Student: The target is the bacterial UPF0102 protein EPN18_03510.

Target sequence: MTIDKITLGKRGEDEAEKFLKKLGYKIIERNYRCSFGEVDIIAKDNYTIVFFEVKTRSNDNYGSPKCAVDWRKQKKVMAAGSEYLSRKNLNDTLVRFDVISVEAKSGAMVIEHVKDAFEGEG

Starting nanobody sequence: QVQLVESGGGLVQAGGSLRLSCAASGSILSFLFIGWYRQAPGKQREVVATSIGPDMAFYADSVKGRFTISRDNDKNTVDLQMNNLKPEDTADYYCRATRLDPSGPFLGYWGQGTQVTVSS

Structure prediction before any mutation:
């Protein structure tokens, strides 16, 4: 199956949203952007605001170094989340940072939801 | 709880320099985001520069190359070195810090502000 990268990424985010709605999340916003970075999906899990990074993978593209690149992306997502919360005046709100991994394996799309996926290195 | 106290504002001629300092009453290691916003009269508050963790910084386009933010974790201060100041930099400058653990409540703090006036 040949899918261009833009089409695969958008389809992965659509599948992530569908998956989250099935689990009872209320989707607030997709593709939030600010000066510091972006957040793929913002949703509410009861009283917790959850910021999602959606990873869409094919078999052979992304062996990323596990430390510096991942850490910088986490900080950018957290900084964007912080700006979102500030603009909405949501002090004292419970927050969480999750990853939805959408991977094409053997002609199927496999979804994994990793709660509390970001490391608390300050 | 956490207090942020700005200092270093004042009146300066265009082309001059000022150094703003933000002193926190507690450790700044717990803040992902600590930096500087400004608000000119009649305008919305806007980000100027911020430290994002220990090794990343953001600068607004209007100040890139002229302003430098620095963080001192031992003294719990964040400074803004402002060089080649322009009348357009005239504003109240506010220190802002947020704590955002990957699992926990969002906490945000503002200082009282310090005024910078750049005369032409």
């Amino acid at each position: 199956m040949t899918i261009d990268k833009i089409t695969l990424g958008k389809r992965g985010e659509d599948e992530a949203e569908k998956f989250l709605k099935k689990l009872g999340y209320k989707i607030i916003e997709r593709n939030y952007r600010c000066s510091f970075g972006e957040v793929d999906i913002i949703a509410k899990d009861n009283y917790t605001i959850v910021f999602f990074e959606v990873k869409t993978r094919s078999n052979d593209n992304y062996g990323s170094p596990k430390c510096a690149v991942d850490w910088r992306k986490q900080k950018k997502v957290m900084a964007a989340g912080s700006e979102y919360l500030s603009r909405k005046n949501l002090n004292d709100t419970l927050v969480r940072f999750d990853v939805i991994s959408v991977e094409a394996k053997s002609g199927a799309m496999v979804i994994e939801h990793v709660k509390d996926a970001f490391e608390g290195e300050g | 709880q956490v207090q942020l106290v700005e200092s270093g504002g004042g009146l300066v001629q265009a082309g001059g320099s000022l150094r703003l300092s933000c002193a926190a009453s507690g450790s700044i290691l717990s803040f992902l985001f600590i930096g500087w916003y400004r608000q000119a009269p009649g305008k919305q508050r806007e980000v100027v520069a911020t430290s994002i963790g220990p090794d990343m910084a953001f600068y607004a386009d209007s100040v890139k190359g002229r302003f430098t933010i620095s963080r001192d974790n031992d003294k719990n201060t964040v400074d803004l070195q402002m060089n080649n100041l322009k009348p357009e930099d005239t504003a109240d400058y506010y220190c802002r810090a947020t704590r955002l653990d990957p699992s926990g409540p969002f906490l945000g703090y503002w200082g009282q502000g310090t005024q910078v006036t750049v005369s032409s």

All structures and outcomes here are computed predictions, so real binding may differ.

If we introduce L32K+G104D, should we expect the binder to improve?

Tutor: No, expect a large decline, so the starting design remains the baseline. There, binder L32 rests against target M78, and binder G104 makes a backbone hydrogen bond with target V95. The variant cannot be placed reliably. Putting charge at either spot may be to blame, but their effects cannot be separated.

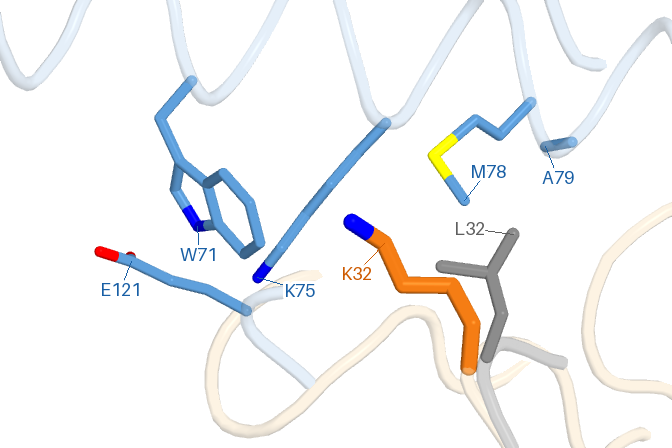
L32K, laid onto the earlier pose near target K75 and M78, with the old side chain gray, the new one orange and target residues blue. In every panel, a dashed line is a polar contact in that particular model; only those that persist from model to model count as bonds in the text.

Student: Does L32F+P105R make the binder stick better?

Tutor: Yes, predicted binding improves, and this becomes the baseline. At binder position 105, proline's packing against target D92 and L94 gives way to a salt bridge between arginine and the acidic D92. Position 32 moves from target M78 to K75. The pose also shifts, taking binder F33 from target F36 to M78, A79 and S82, so the salt bridge is only one possible cause.

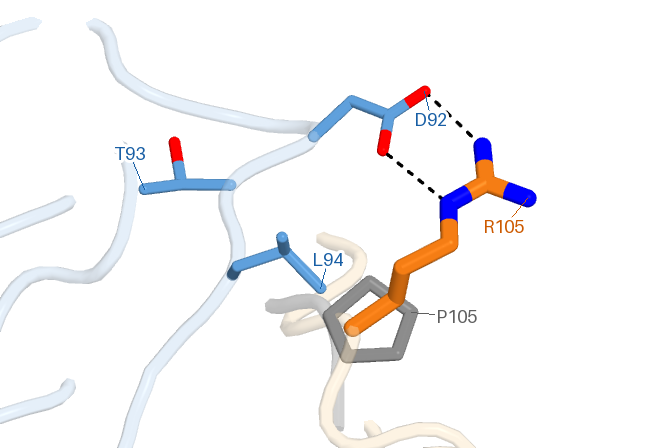
P105R beside target D92, T93 and L94.

Student: Would you expect M56F+F106Y+G108A to help the binder engage the target?

Tutor: Yes, it should help, and all three join the baseline. Binder F56 keeps methionine's contacts with target W71 and K75 and adds R72. Binder Y106 adds a hydrogen bond to target S82, as does binder R96. Alanine at 108 keeps the backbone bond to target N91 and, with its extra methyl group, also packs against it. Any of these could contribute.

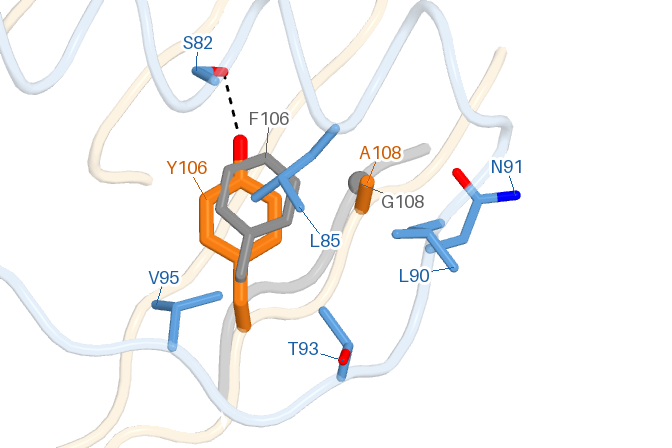
F106Y+G108A among target S82, L85, N91, T93 and V95.

Student: Should we expect an improvement from F58L+Y106F?

Tutor: Yes, improvement is expected, making this the baseline. The smaller binder L58 still meets target F36 and K76 but leaves A79. Restoring binder F106 removes its hydrogen bond to target S82 while preserving its packing against S82, L85, T93 and V95. The hydroxyl seems dispensable in this partly nonpolar site, though the contacts do not explain the gain.

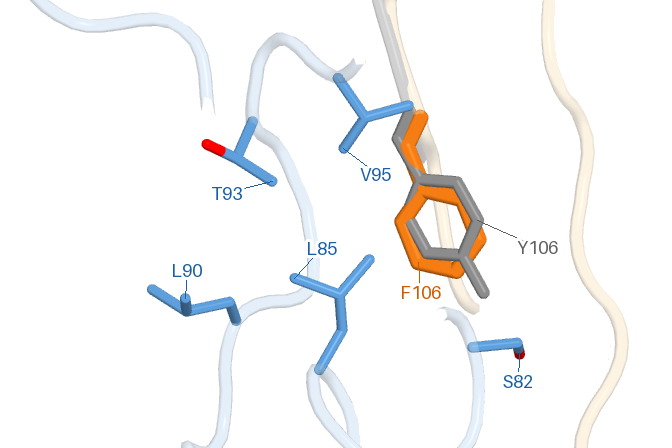
Y106F among target S82, L85, T93 and V95.

Student: Does T50E+L100I give tighter binding?

Tutor: No, predicted binding is worse, so neither is kept. Binder I100 settles against target V95, which leucine only grazes, but binder A108 and W110 lose their hydrogen bonds to target N91. Position 50 still contacts target F36, and a charged glutamate may be a poor partner for that nonpolar ring.

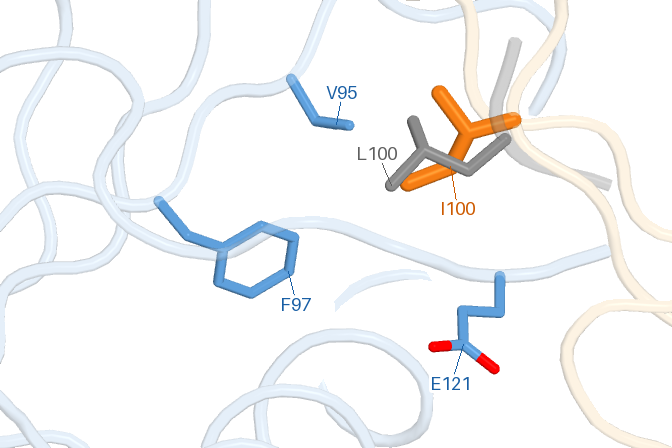
L100I near target V95, F97 and E121.

Student: Would R96L+L107T help engagement?

Tutor: No, it should hinder engagement greatly, and the baseline stands. Binder R96 hydrogen-bonds to the backbone and side chain of target S82 and lies against S86. Leucine's side chain cannot make such bonds and only skims S86. Threonine at 107 loosens the contact with target D92, and the bonds to target N91 disappear again.

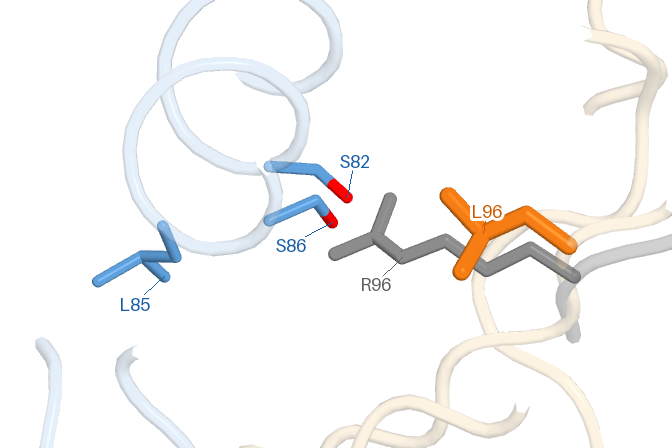
R96L beside target S82, L85 and S86.

Student: If we introduce F31Q+A108P, should the binder improve?

Tutor: No, expect a steep decline, so both are dropped. Binder position 31 has no stable target contact with either residue. Proline at 108 still touches target N91 but loses the backbone bond, and binder F106 loses its own to target T93. Proline has no backbone NH and restricts the chain, which plausibly disrupts this pairing.

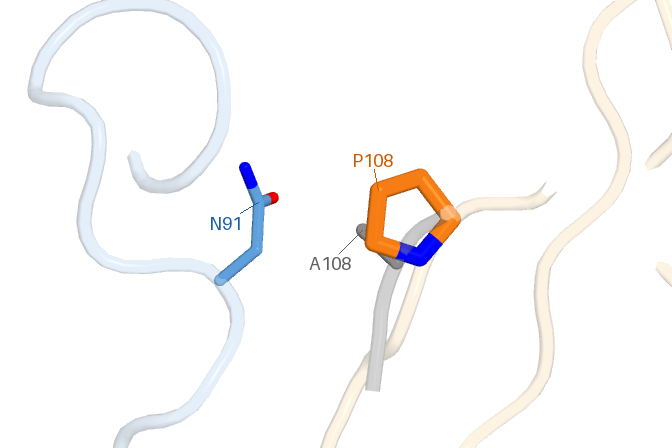
A108P beside target N91.

Student: Does D101Y+L107N make it stick better?

Tutor: No, predicted binding stays roughly where it is, and so does the baseline. Binder position 101 only brushes target E121 either way. Asparagine at 107 replaces packing against target D92 with a hydrogen bond, perhaps an even trade, while binder F106 loses contact with target S82.

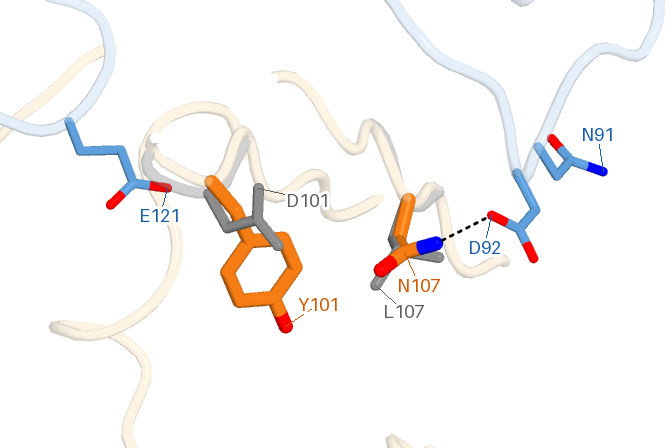
D101Y+L107N near target N91, D92 and E121.

Student: Would you expect F32P+R96H to help?

Tutor: No, it should hinder binding severely, and neither is retained. Proline gives up binder F32's packing against target M78 and E121. Histidine at 96 hydrogen-bonds to target S86 instead of S82, possibly because it lacks arginine's reach. Binder T98 picks up a bond to target S82, apparently without making up for the losses.

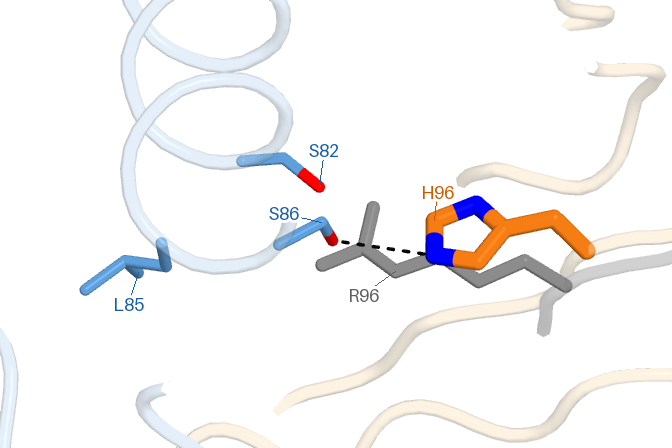
R96H beside target S82, L85 and S86.

Student: Should we expect F32V+R96Q to improve the binder?

Tutor: No, expect a large decline, leaving the baseline unchanged. The small binder V32 scarcely reaches target M78, and binder Q96 finds no lasting partner. Glutamine can donate hydrogen bonds, so polarity alone may be insufficient at 96, although losing the ring at 32 could also account for the drop.

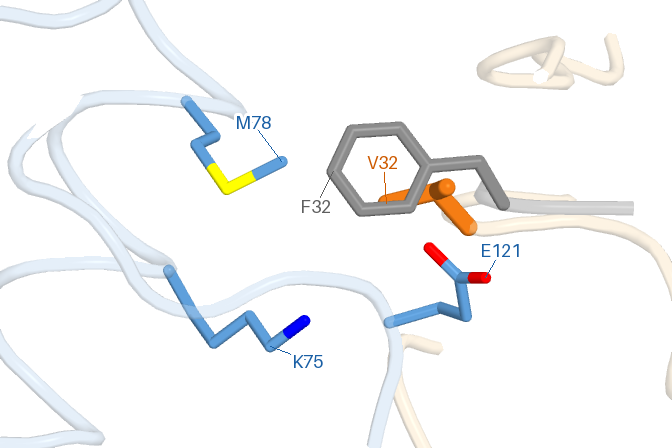
F32V near target K75, M78 and E121.

Student: Does F56S+R105Q+L107N strengthen binding?

Tutor: No, modelled binding is about the same, so the baseline holds. Serine gives up most of binder F56's contact with target W71, R72 and K75. Binder Q105 loses the salt bridge to target D92, while binder N107 gains a hydrogen bond to that aspartate. Either the new bond compensates, or the ring and salt bridge matter less than their contacts suggest.

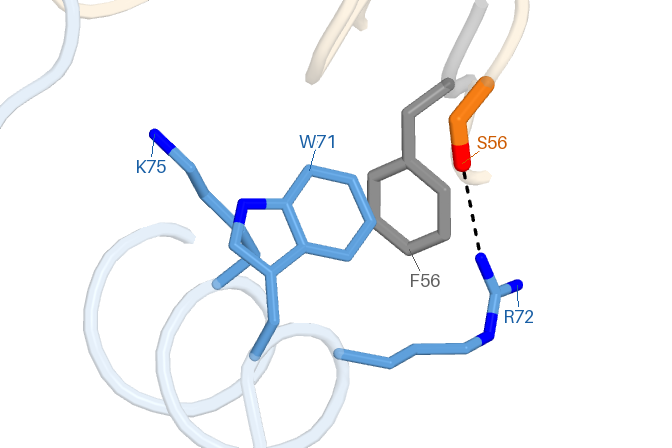
F56S beside target W71, R72 and K75.

Student: Would S30N+L100K+R105L help it engage the target?

Tutor: No, it should hinder engagement, and none is carried forward. Binder position 30 makes no consistent contact before or after. Lysine at 100 gains a salt bridge to target D116, while leucine at 105 trades the one to target D92 for packing along D92, T93 and L94. The new charge pair may not repay the cost of shedding its surrounding water.

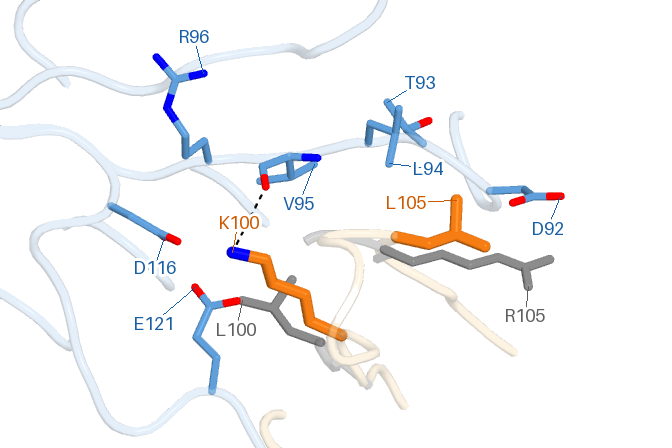
L100K+R105L near target D92, L94, D116 and E121.

Student: If we introduce Y59R+R105Y+L107W, should we expect a gain?

Tutor: No, expect a large loss, so the baseline stays. Binder position 59 remains at the fringe of target F36. Tyrosine at 105 replaces the salt bridge to target D92 with hydrogen bonds and packing, but binder W107 makes only glancing contact, and binder A108 detaches from target N91. Bulky rings may fit poorly along this stretch of CDR3.

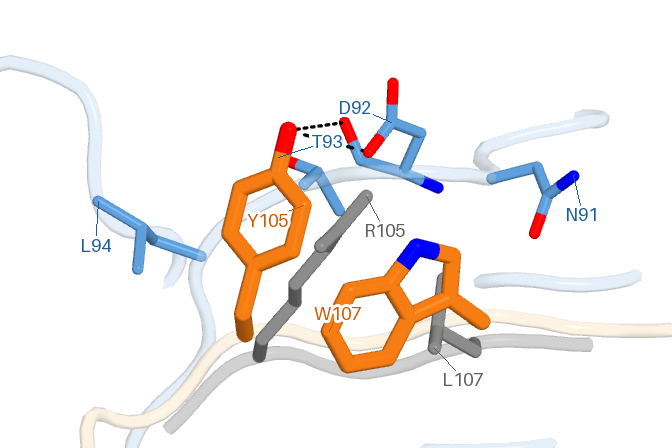
R105Y+L107W along target N91, D92, T93 and L94.

Student: Does R96N+L100Q make the binder hold on better?

Tutor: No, predicted binding is far worse, and both are discarded. Binder Q100 gains a hydrogen bond to the backbone of target V95. However, the short N96 loses arginine's hold on target S82 and S86, and binder A108 and W110 release target N91. Those losses probably outweigh the added bond.

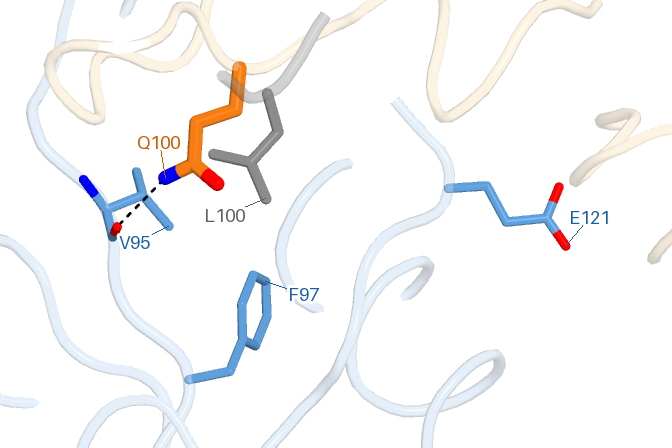
L100Q near target V95, F97 and E121.

Student: Would you expect F33I+R99K to aid engagement?

Tutor: No, predicted engagement seems unaffected, and the baseline is kept. Binder I33 retains target M78 but gives up the ring's contacts with A79 and S82. Position 99 stays positive and has no regular target partner. A smaller hydrophobic side chain may therefore be enough at 33.

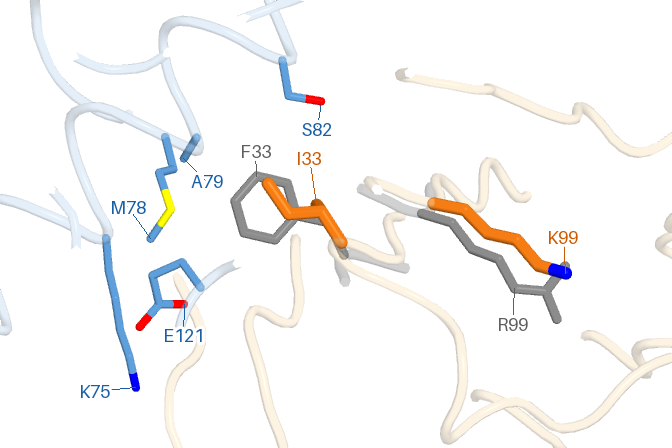
F33I+R99K with target M78, A79, S82 and E121.

Student: Should L58Y+R96S+L100N improve the binder?

Tutor: No, expect a severe decline, so none is adopted. The design has no dependable pose from which to read new contacts. Serine is probably too short to replace binder R96 at target S82. The design also enlarges binder position 58, which lies against target F36 and K76 in the baseline, and makes position 100 polar, so the cause is uncertain.

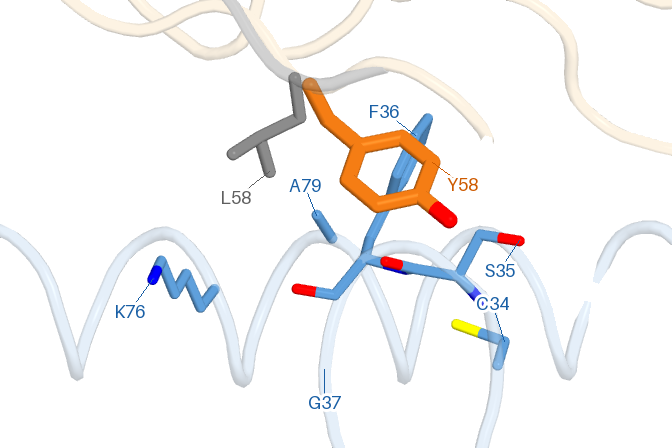
L58Y, laid onto the earlier pose near target F36, K76 and A79.

Student: Does T50I+G104S+R105E make it stick better?

Tutor: No, it makes predicted binding much worse, and the baseline stands. Binder I50 still meets target F36, and binder S104 keeps the backbone bond to target V95. The clearest change is at 105, where glutamate puts a negative charge beside target D92. Repulsion in place of a salt bridge is a likely contributor, though replacing glycine could also strain the loop.

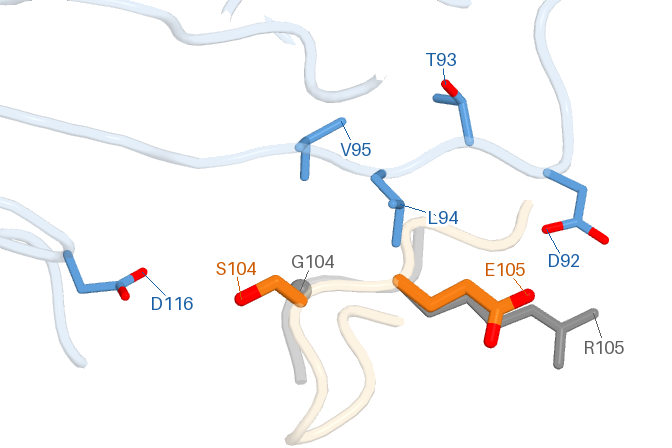
G104S+R105E near target D92, L94 and V95.

Student: Would I52L+L107F help the binder engage?

Tutor: No, it should hinder engagement, so neither is kept. Binder L52 still rests on target K75, and binder F107 on target D92, so the direct contacts explain little. Nearby, binder W110 loses its bond to target N91, and binder A108 loses its packing there and bonds differently, suggesting a disturbed loop.

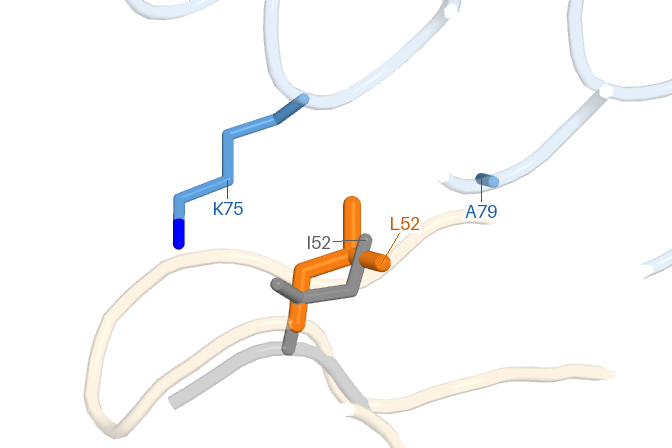
I52L beside target K75 and A79.

Student: Which design comes out best overall?

Tutor: The one carrying L32F+M56F+F58L+P105R+G108A, numbered sequentially along the chain rather than by an antibody scheme. It is predicted to bind far better than the start, with a confidently modelled interface.

Final sequence: QVQLVESGGGLVQAGGSLRLSCAASGSILSFFFIGWYRQAPGKQREVVATSIGPDFALYADSVKGRFTISRDNDKNTVDLQMNNLKPEDTADYYCRATRLDPSGRFLAYWGQGTQVTVSS

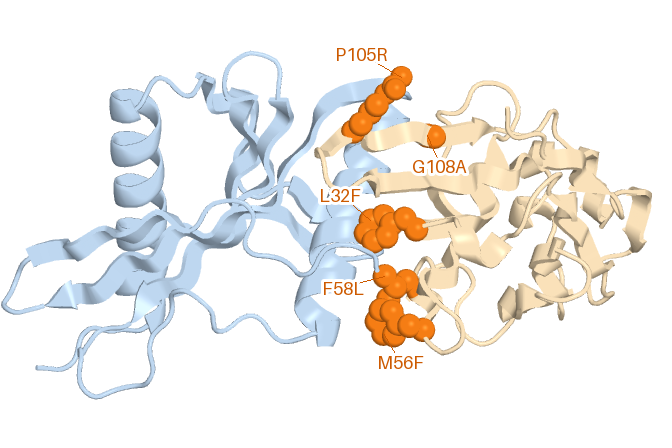
The final complex, with the target pale blue, the binder pale orange and side chains that differ from the start as orange spheres.

Student: What does this target want from a binder?

Tutor: The predictions favor arginine at binder position 96, long enough to hydrogen-bond to target S82 while lying against S86. Every design replacing it fares far worse, though none changes it alone. They also favor a CDR3 whose backbone pairs with the target's: binder G104, F106 and A108 with target V95, T93 and N91, respectively. The ring at 106 packs near target L85 without needing a hydroxyl, and binder W110 adds a bond to target N91. Arginine at 105 complements target D92, although glutamine is tolerated in a design with asparagine at 107.

Around these, the predictions favor hydrophobic packing: binder F32 and F33 on target M78, binder L58 on target F36, and binder F56 on target W71. Positions 33 and 56 appear to accept smaller residues.

With the caution that substitutions always come in groups here, the predictions argue against an acid at binder position 50 or 105, proline at 108, aromatic bulk at 107, and replacing F32, L100 or G104. A new contact seems worth little if it costs the hold on target S82 or the backbone pairing.